Researcher: The target is a bacterial response regulatory domain-containing protein, with this sequence: MSVVLIVEDNDKNMKLARDVLQAKGYSTLEAVTGEDGVRIAKEQCPDLVLMDIQLPGISGIDALKALRSDAQTAKIPVAALTASVTPTDRSQIAAAGFDAFLSKPINLKEFLETVKRLTEGERA

The starting minibinder is: MSKFKKMLRELLRKLDEEKLEIFLDNVYTYFEETDDEEELRENIAILLKVYVGDDADEFLEVAKKDPNPLKLFKEVFEEWKEKLKKRR

Predicted starting complex, target first:
């Protein structure tokens, strides 16, 4: 059973992601700040992190950098969630090293396809 | 009353109040923020399947054949949103 960590500060967005993933057989972990997301990822080693870019405290980009800097979490796939993307934002997200990018409101088909790809992975 | 609306109301009755509120809040966000009608229909269909489960399957086949399913979705969802307001 694949475990997905959801890092999201908005209660509605968190509940949607949780309910959709659990309905598809994923187990979920939840964090509402980037700092807690990094801590839980280190403690629980999820198979995927869904990371909101705009978070209270450190940003999703800073949280990704923290995950990549620690050997325990550096290889965990991380998908970015973002509400709006200018061309500059997309360049920054790509340069930061996210494994996928999903816009909000979440396109549920694309979301589920991306989660499946990253959790089942080219690793197998 | 069309078969579409009758079936949809029956599915919504299966949801407890908490799940119904989450479902309707997200559906209305999609109506407000999704410009592509095909994407909107797909999001609504996935949400129904997530919250209702396999019981949604027969209805989703009916919805695919309807020429204007988004209008009918909105009409039923508005009824349920008004019901929730009156209980408060």

Modeller: Every structure and outcome here is a computer prediction, with no lab measurement behind it.

Researcher: After K5→M + E33→Q + R87→L, does the binder attach better?

Modeller: No, it is predicted to attach less well. Binder position 33, in helix 2, rests against target P105 either way, and the other two positions make no lasting contact, so the contacts don't explain the drop.

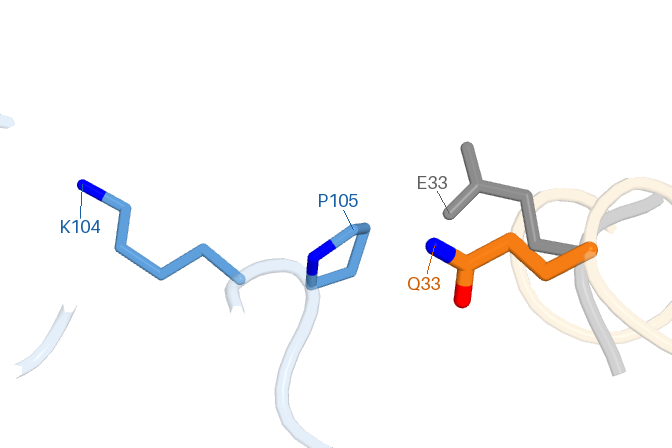
E33→Q near target K104 and P105, with the old binder overlaid on the new pose; close-ups show old side chains in gray, new ones in orange and target residues in blue. Only one of the repeated predictions is pictured each time, with dashes for its possible hydrogen bonds; only those that persist from model to model count as bonds in the text.

Researcher: Does Y30→F + E33→D + E39→A + Y51→E leave binding unchanged?

Modeller: No, predicted binding falls sharply, with no reliable placement of the binder. The parent sequence hydrogen-bonds through Y30 to the backbone of target I106, and through Y51 to target D19. Phenylalanine lacks the hydroxyl, and glutamate could repel D19, but no single swap can be blamed.

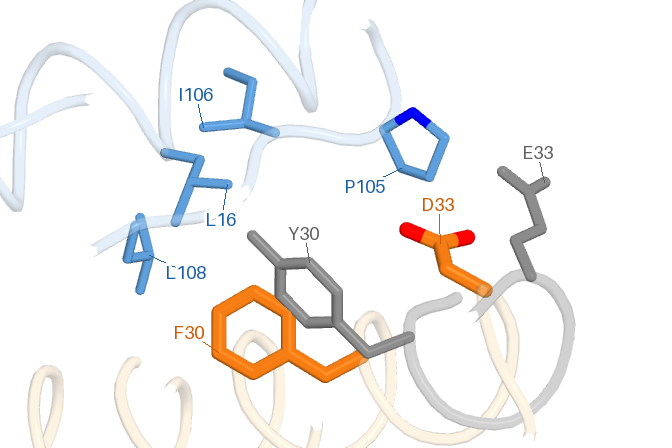
Y30→F and E33→D with target L16, P105, I106 and L108.

Researcher: Would one anticipate L47→Q to bind less well than the parent sequence?

Modeller: Yes, weaker binding is anticipated. Binder L47, in helix 3, leans on target L108. Glutamine keeps that contact and reaches target L16, but a polar amide probably sits poorly between two leucines.

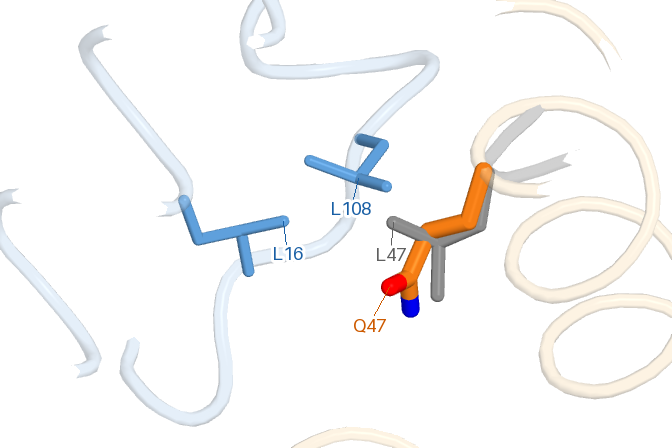
L47→Q with target L16 and L108.

Researcher: Is it true that D25→N + E42→A + Y51→V would leave binding unaffected?

Modeller: No, modelled binding drops steeply, and no dependable complex emerges. The swaps remove the charge that pairs with target K12, a glutamate grazing target K109, and the hydroxyl that bonds to target D19. Any of these losses could contribute.

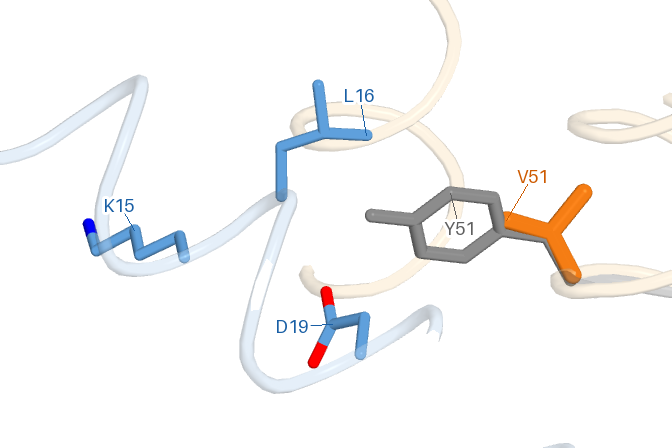
Y51→V, overlaid on the parent's pose, with target K15, L16 and D19.

Researcher: Does L47→F make the binder attach better?

Modeller: No, it is expected to attach far less well. The ring touches target L16 as well as L108, while binder Y30 loses target L108 and binder V50 loses target D19. I infer that this spot needs leucine's shape as well as its hydrophobicity.

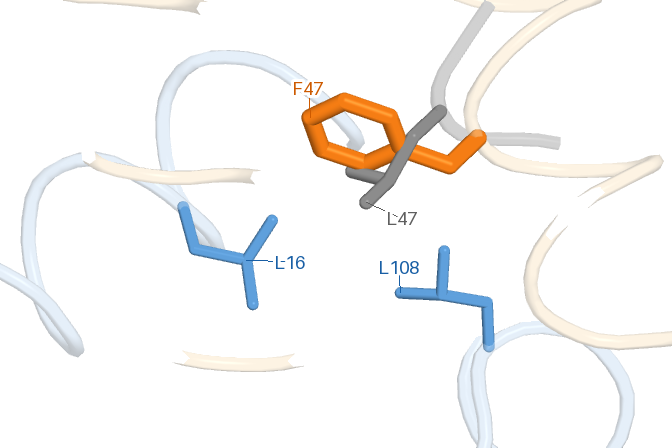
L47→F with target L16 and L108.

Researcher: Is binding unchanged by I22→E + Y30→F + E33→D + N43→Q?

Modeller: Yes, roughly unchanged in the prediction, so the parent sequence stays. Binder position 22 moves from target K15 to an awkward spot near the like-charged D19, position 33 leaves target P105, and binder D25 switches from target K12 to K15. F30 lies on target L16 and L108 without the bond to I106, but Q43 bonds to the backbone of both I106 and L108, which may compensate.

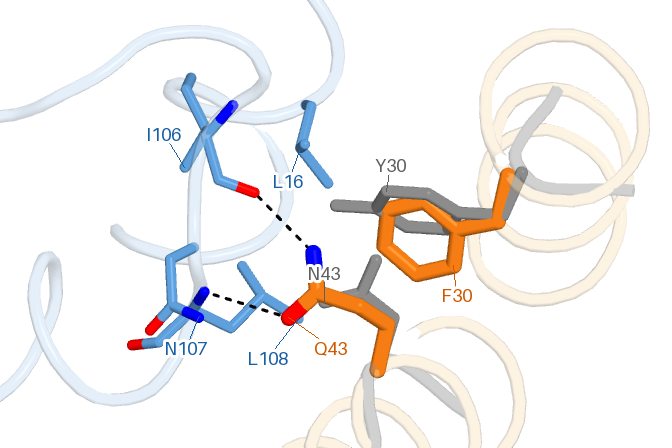
Y30→F and N43→Q with target L16, I106, N107 and L108, the old binder overlaid on the new pose.

Researcher: Should we expect weaker binding from E39→D + N43→I + I46→R?

Modeller: Yes, much weaker binding is expected, and the binder's position becomes uncertain. In helix 3, E39 lies against target N107, N43 bonds to the backbone of target L108, and I46 covers L108 and K109. An isoleucine side chain cannot make that bond and arginine might repel K109, though neither effect is isolated.

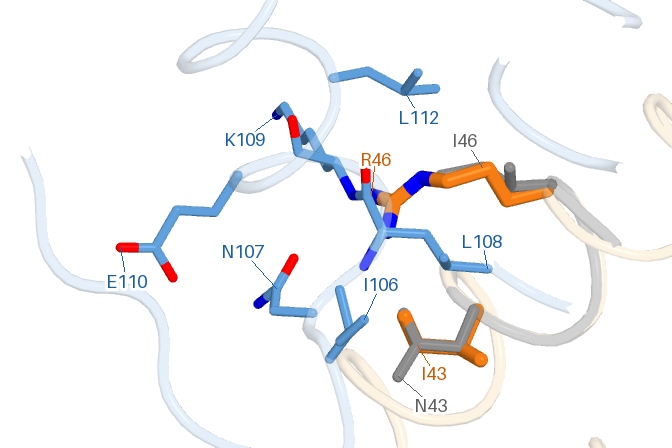
I46→R and N43→I, overlaid on the parent's pose, near target N107, L108 and K109.

Researcher: Would I22→F leave binding unaffected?

Modeller: No, predicted binding rises, and this becomes the parent sequence. Isoleucine in helix 2 touches only target K15, whereas phenylalanine spans K12, K15 and L16. The ring probably benefits from covering the leucine and the greasy stems of both lysines. Binder T29 also gains a hydrogen bond to K12.

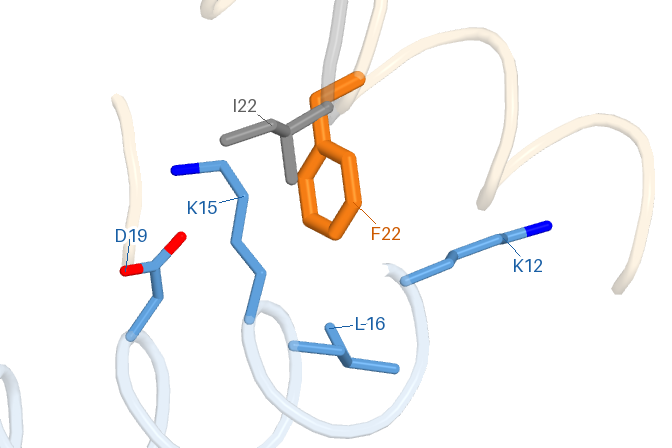
I22→F with target K12, K15, L16 and D19.

Researcher: After E33→Q + I46→D + V50→F, is attachment better?

Modeller: No, it is predicted to be far poorer, without a credible docking position. Aspartate puts a charge where binder I46 meets target L108, and phenylalanine may be too bulky where binder V50 fits against target D19, V20 and A23. Both explanations are tentative.

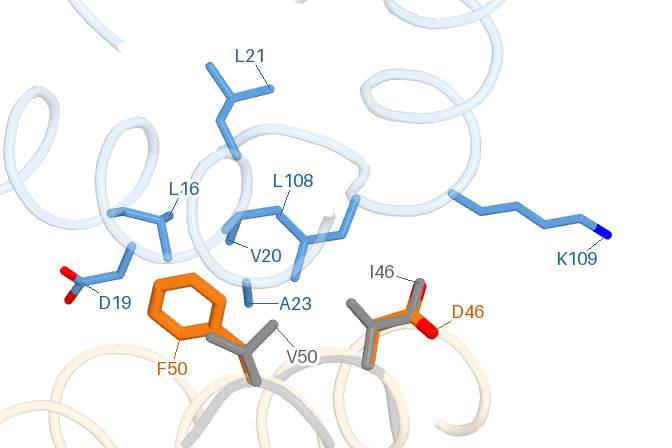
V50→F and I46→D, overlaid on the parent's pose, near target D19, V20, A23, L108 and K109.

Researcher: Does F22→Y + D25→K + N26→D + V50→T leave binding unchanged?

Modeller: No, computed binding goes down a long way, and the arrangement is unresolved. Lysine replaces the acidic partner of target K12, aspartate brings charge beside target L16, and positions 22 and 50 both gain hydroxyls at packing sites. The damage could be shared.

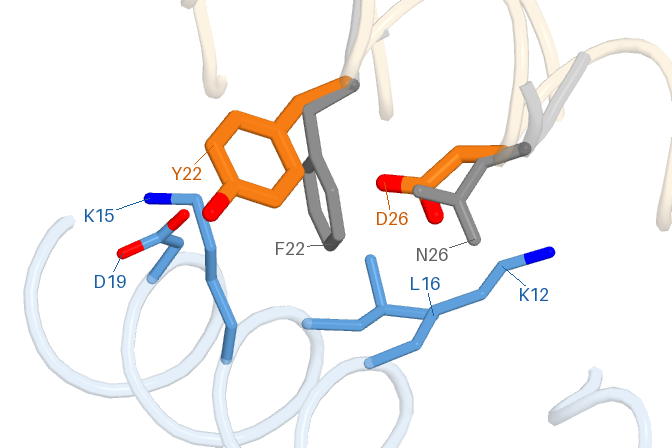
F22→Y and N26→D, overlaid on the parent's pose, with target K12, K15, L16 and D19.

Researcher: Would one anticipate weaker binding with F22→Y + N26→L + E42→R + L47→F?

Modeller: Yes, far weaker binding is anticipated, again with no trustworthy complex. Binder E42 forms a salt bridge with target K109 in the parent sequence, which arginine cannot do. L47→F is already costly alone, so this says little about the swaps facing target L16 from helix 2.

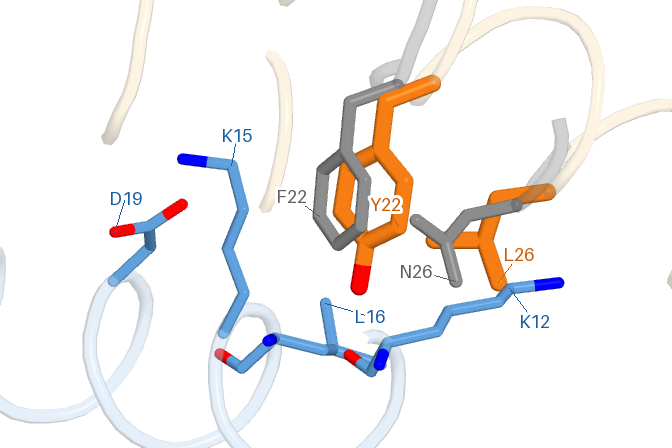
F22→Y and N26→L, overlaid on the parent's pose, with target K12, K15, L16 and D19.

Researcher: Is it true that R87→L alone would leave binding unaffected?

Modeller: Yes, essentially unaffected in the model, and it isn't kept. Neither side chain at this position in helix 5 engages the target.

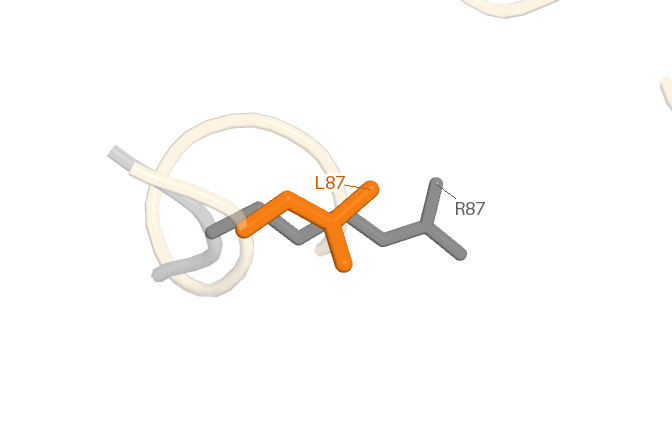
R87→L, with no target residue close enough to draw.

Researcher: Does the binder attach better after N26→V + T29→D + E39→Y + P69→A?

Modeller: Yes, it is predicted to attach better, and all four carry forward. Valine gives target L16 a nonpolar neighbour, and D29 turns a hydrogen bond with target K12 into a salt bridge. Y39 lies against target N107 without the glutamate's hydrogen bond, while binder N43 gains a bond to N107. A69 is off the interface. The credit belongs to the group.

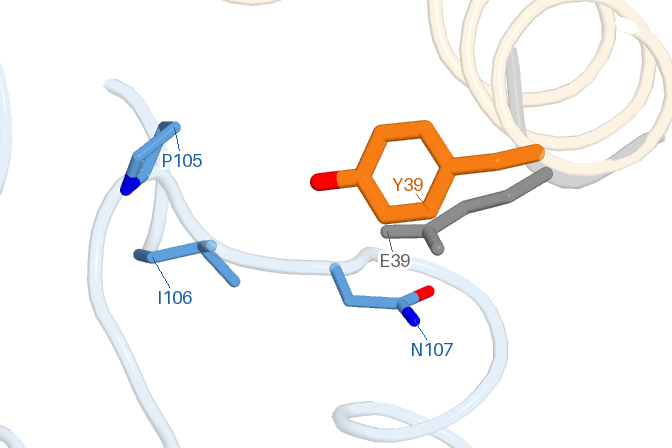
E39→Y with target P105, I106 and N107.

Researcher: Does E32→R leave binding unchanged?

Modeller: Yes, predicted binding is about the same, so the parent sequence stands. Although it sits in helix 2, position 32 has no persistent target contact with either charge.

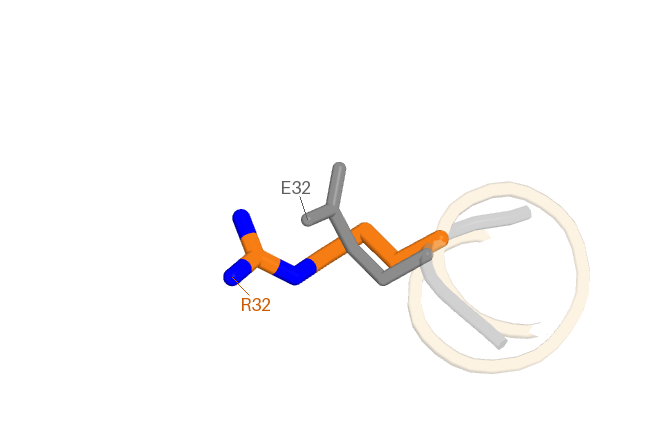
E32→R, with no target residue close enough to draw.

Researcher: Should M1→S + E33→Q + T34→V be expected to bind less well?

Modeller: No, better binding is expected, and this is the new parent sequence. Q33 keeps its contact with target P105, V34 in the adjoining loop just brushes that proline, and S1 stays clear. Binder Y39 now bonds to the backbone of target P105 and N107, and binder N43 settles against target L108. A snugger fit along this target loop may explain the gain, but E33→Q also appears in weaker variants and can't be credited alone.

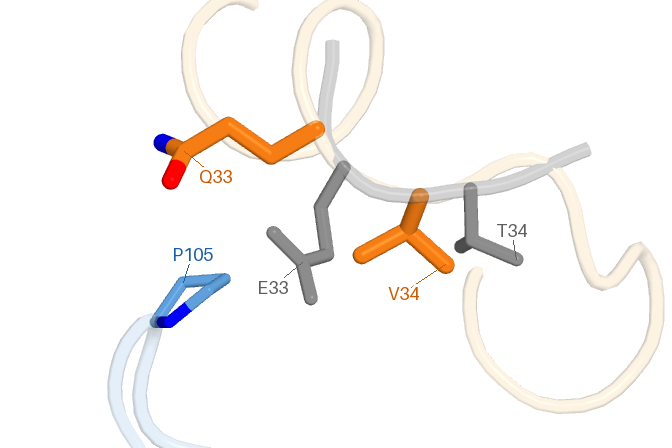
E33→Q and T34→V with target P105.

Researcher: Would V50→N leave binding unaffected?

Modeller: No, modelled binding drops. Valine touches target D19, V20 and A23, while asparagine retains only V20. This largely nonpolar patch of target helix seems to prefer a compact hydrophobic partner.

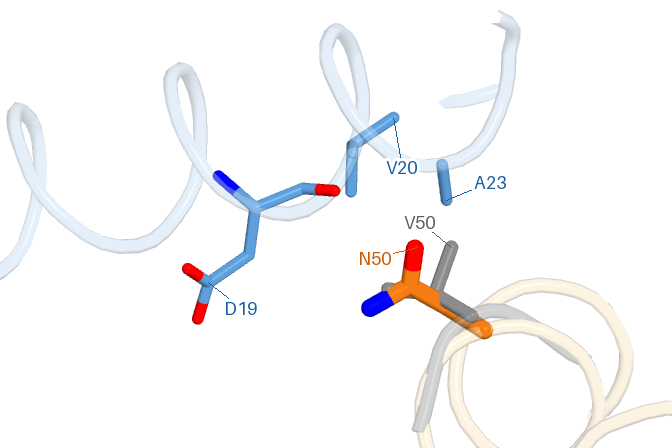
V50→N with target D19, V20 and A23.

Researcher: Does F22→Y + V50→I + Y51→N improve attachment?

Modeller: No, predicted attachment is much poorer. Y22 keeps target K15 but loses K12 and L16, I50 loses target D19, and N51 no longer holds the target at all. Contact thins at several points, so the cause can't be narrowed to one swap.

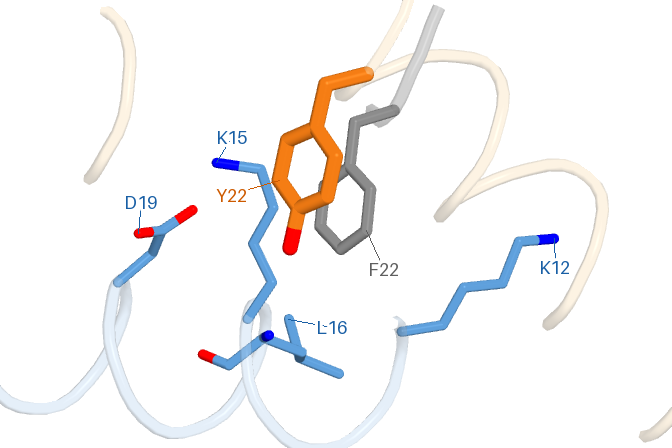
F22→Y with target K12, K15, L16 and D19.

Researcher: Is binding unchanged with D25→G + Y30→Q + E42→K + L47→A?

Modeller: No, computed binding falls heavily, leaving no convincing pose. The swaps remove acidic partners of target K12 and K109, the ring on target P105 and I106, and most of the side chain meeting target L108. Glycine may also loosen helix 2.

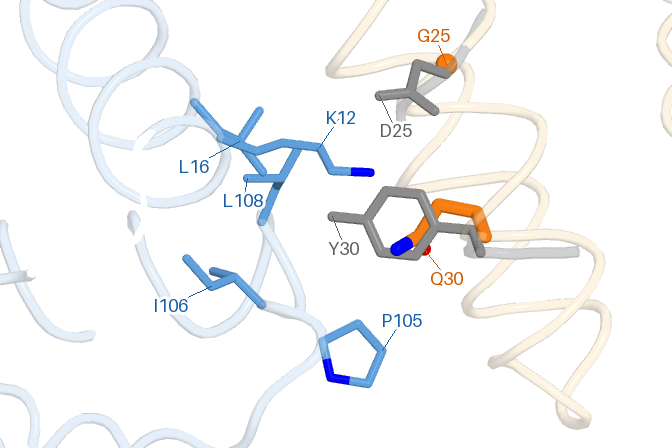
Y30→Q and D25→G, overlaid on the parent's pose, with target K12, L16, P105, I106 and L108.

Researcher: Would one anticipate N43→D to bind less well?

Modeller: Yes, weaker binding is anticipated. Aspartate keeps the bond to the backbone of target L108 and adds one to that of K109, but loses the hydrogen bond to N107. An amide can both donate and accept hydrogen bonds, so I suspect it suits this tight spot better than a charge.

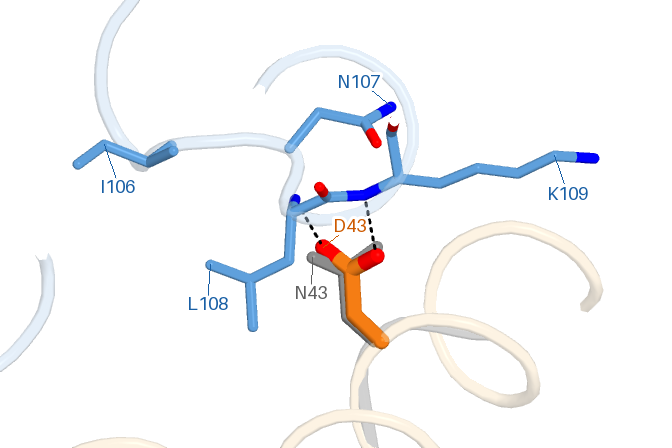
N43→D with target I106, N107, L108 and K109.

Researcher: Which design comes out best?

Modeller: The one carrying M1→S + I22→F + N26→V + T29→D + E33→Q + T34→V + E39→Y + P69→A. It is predicted to bind far better than the start, with a confidently modelled interface.

Its sequence is: SSKFKKMLRELLRKLDEEKLEFFLDVVYDYFEQVDDEEYLRENIAILLKVYVGDDADEFLEVAKKDPNALKLFKEVFEEWKEKLKKRR

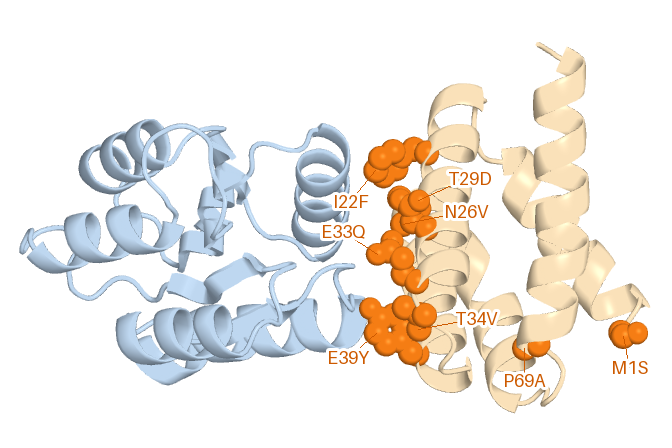
The final complex, with the target pale blue, the binder pale orange and side chains that differ from the start as orange spheres.

Researcher: What does this target want from a binder?

Modeller: The predictions favor well-fitted hydrophobic side chains on binder helices 2 and 3: phenylalanine at 22 over target K12, K15 and L16, leucine at 47 against target L108, and valine at 50 against target V20 and A23. Single swaps support those three. V26 on target L16 and I46 on L108 extend the patch.

Along the target's P105 to N107 loop and neighbouring L108, the predictions favor hydrogen bonding from binder Y30, Y39 and a neutral amide at 43, with Q33 resting on P105. The best design also places D25 and D29 by target K12, E42 by target K109 and Y51 on target D19. Apart from position 43, these choices rest on combined swaps and are less certain.

The predictions argue against glutamine or phenylalanine at 47, asparagine at 50 and aspartate at 43. More tentatively, avoid tyrosine at 22, replacing Y51, or facing the target's lysines with positive charges.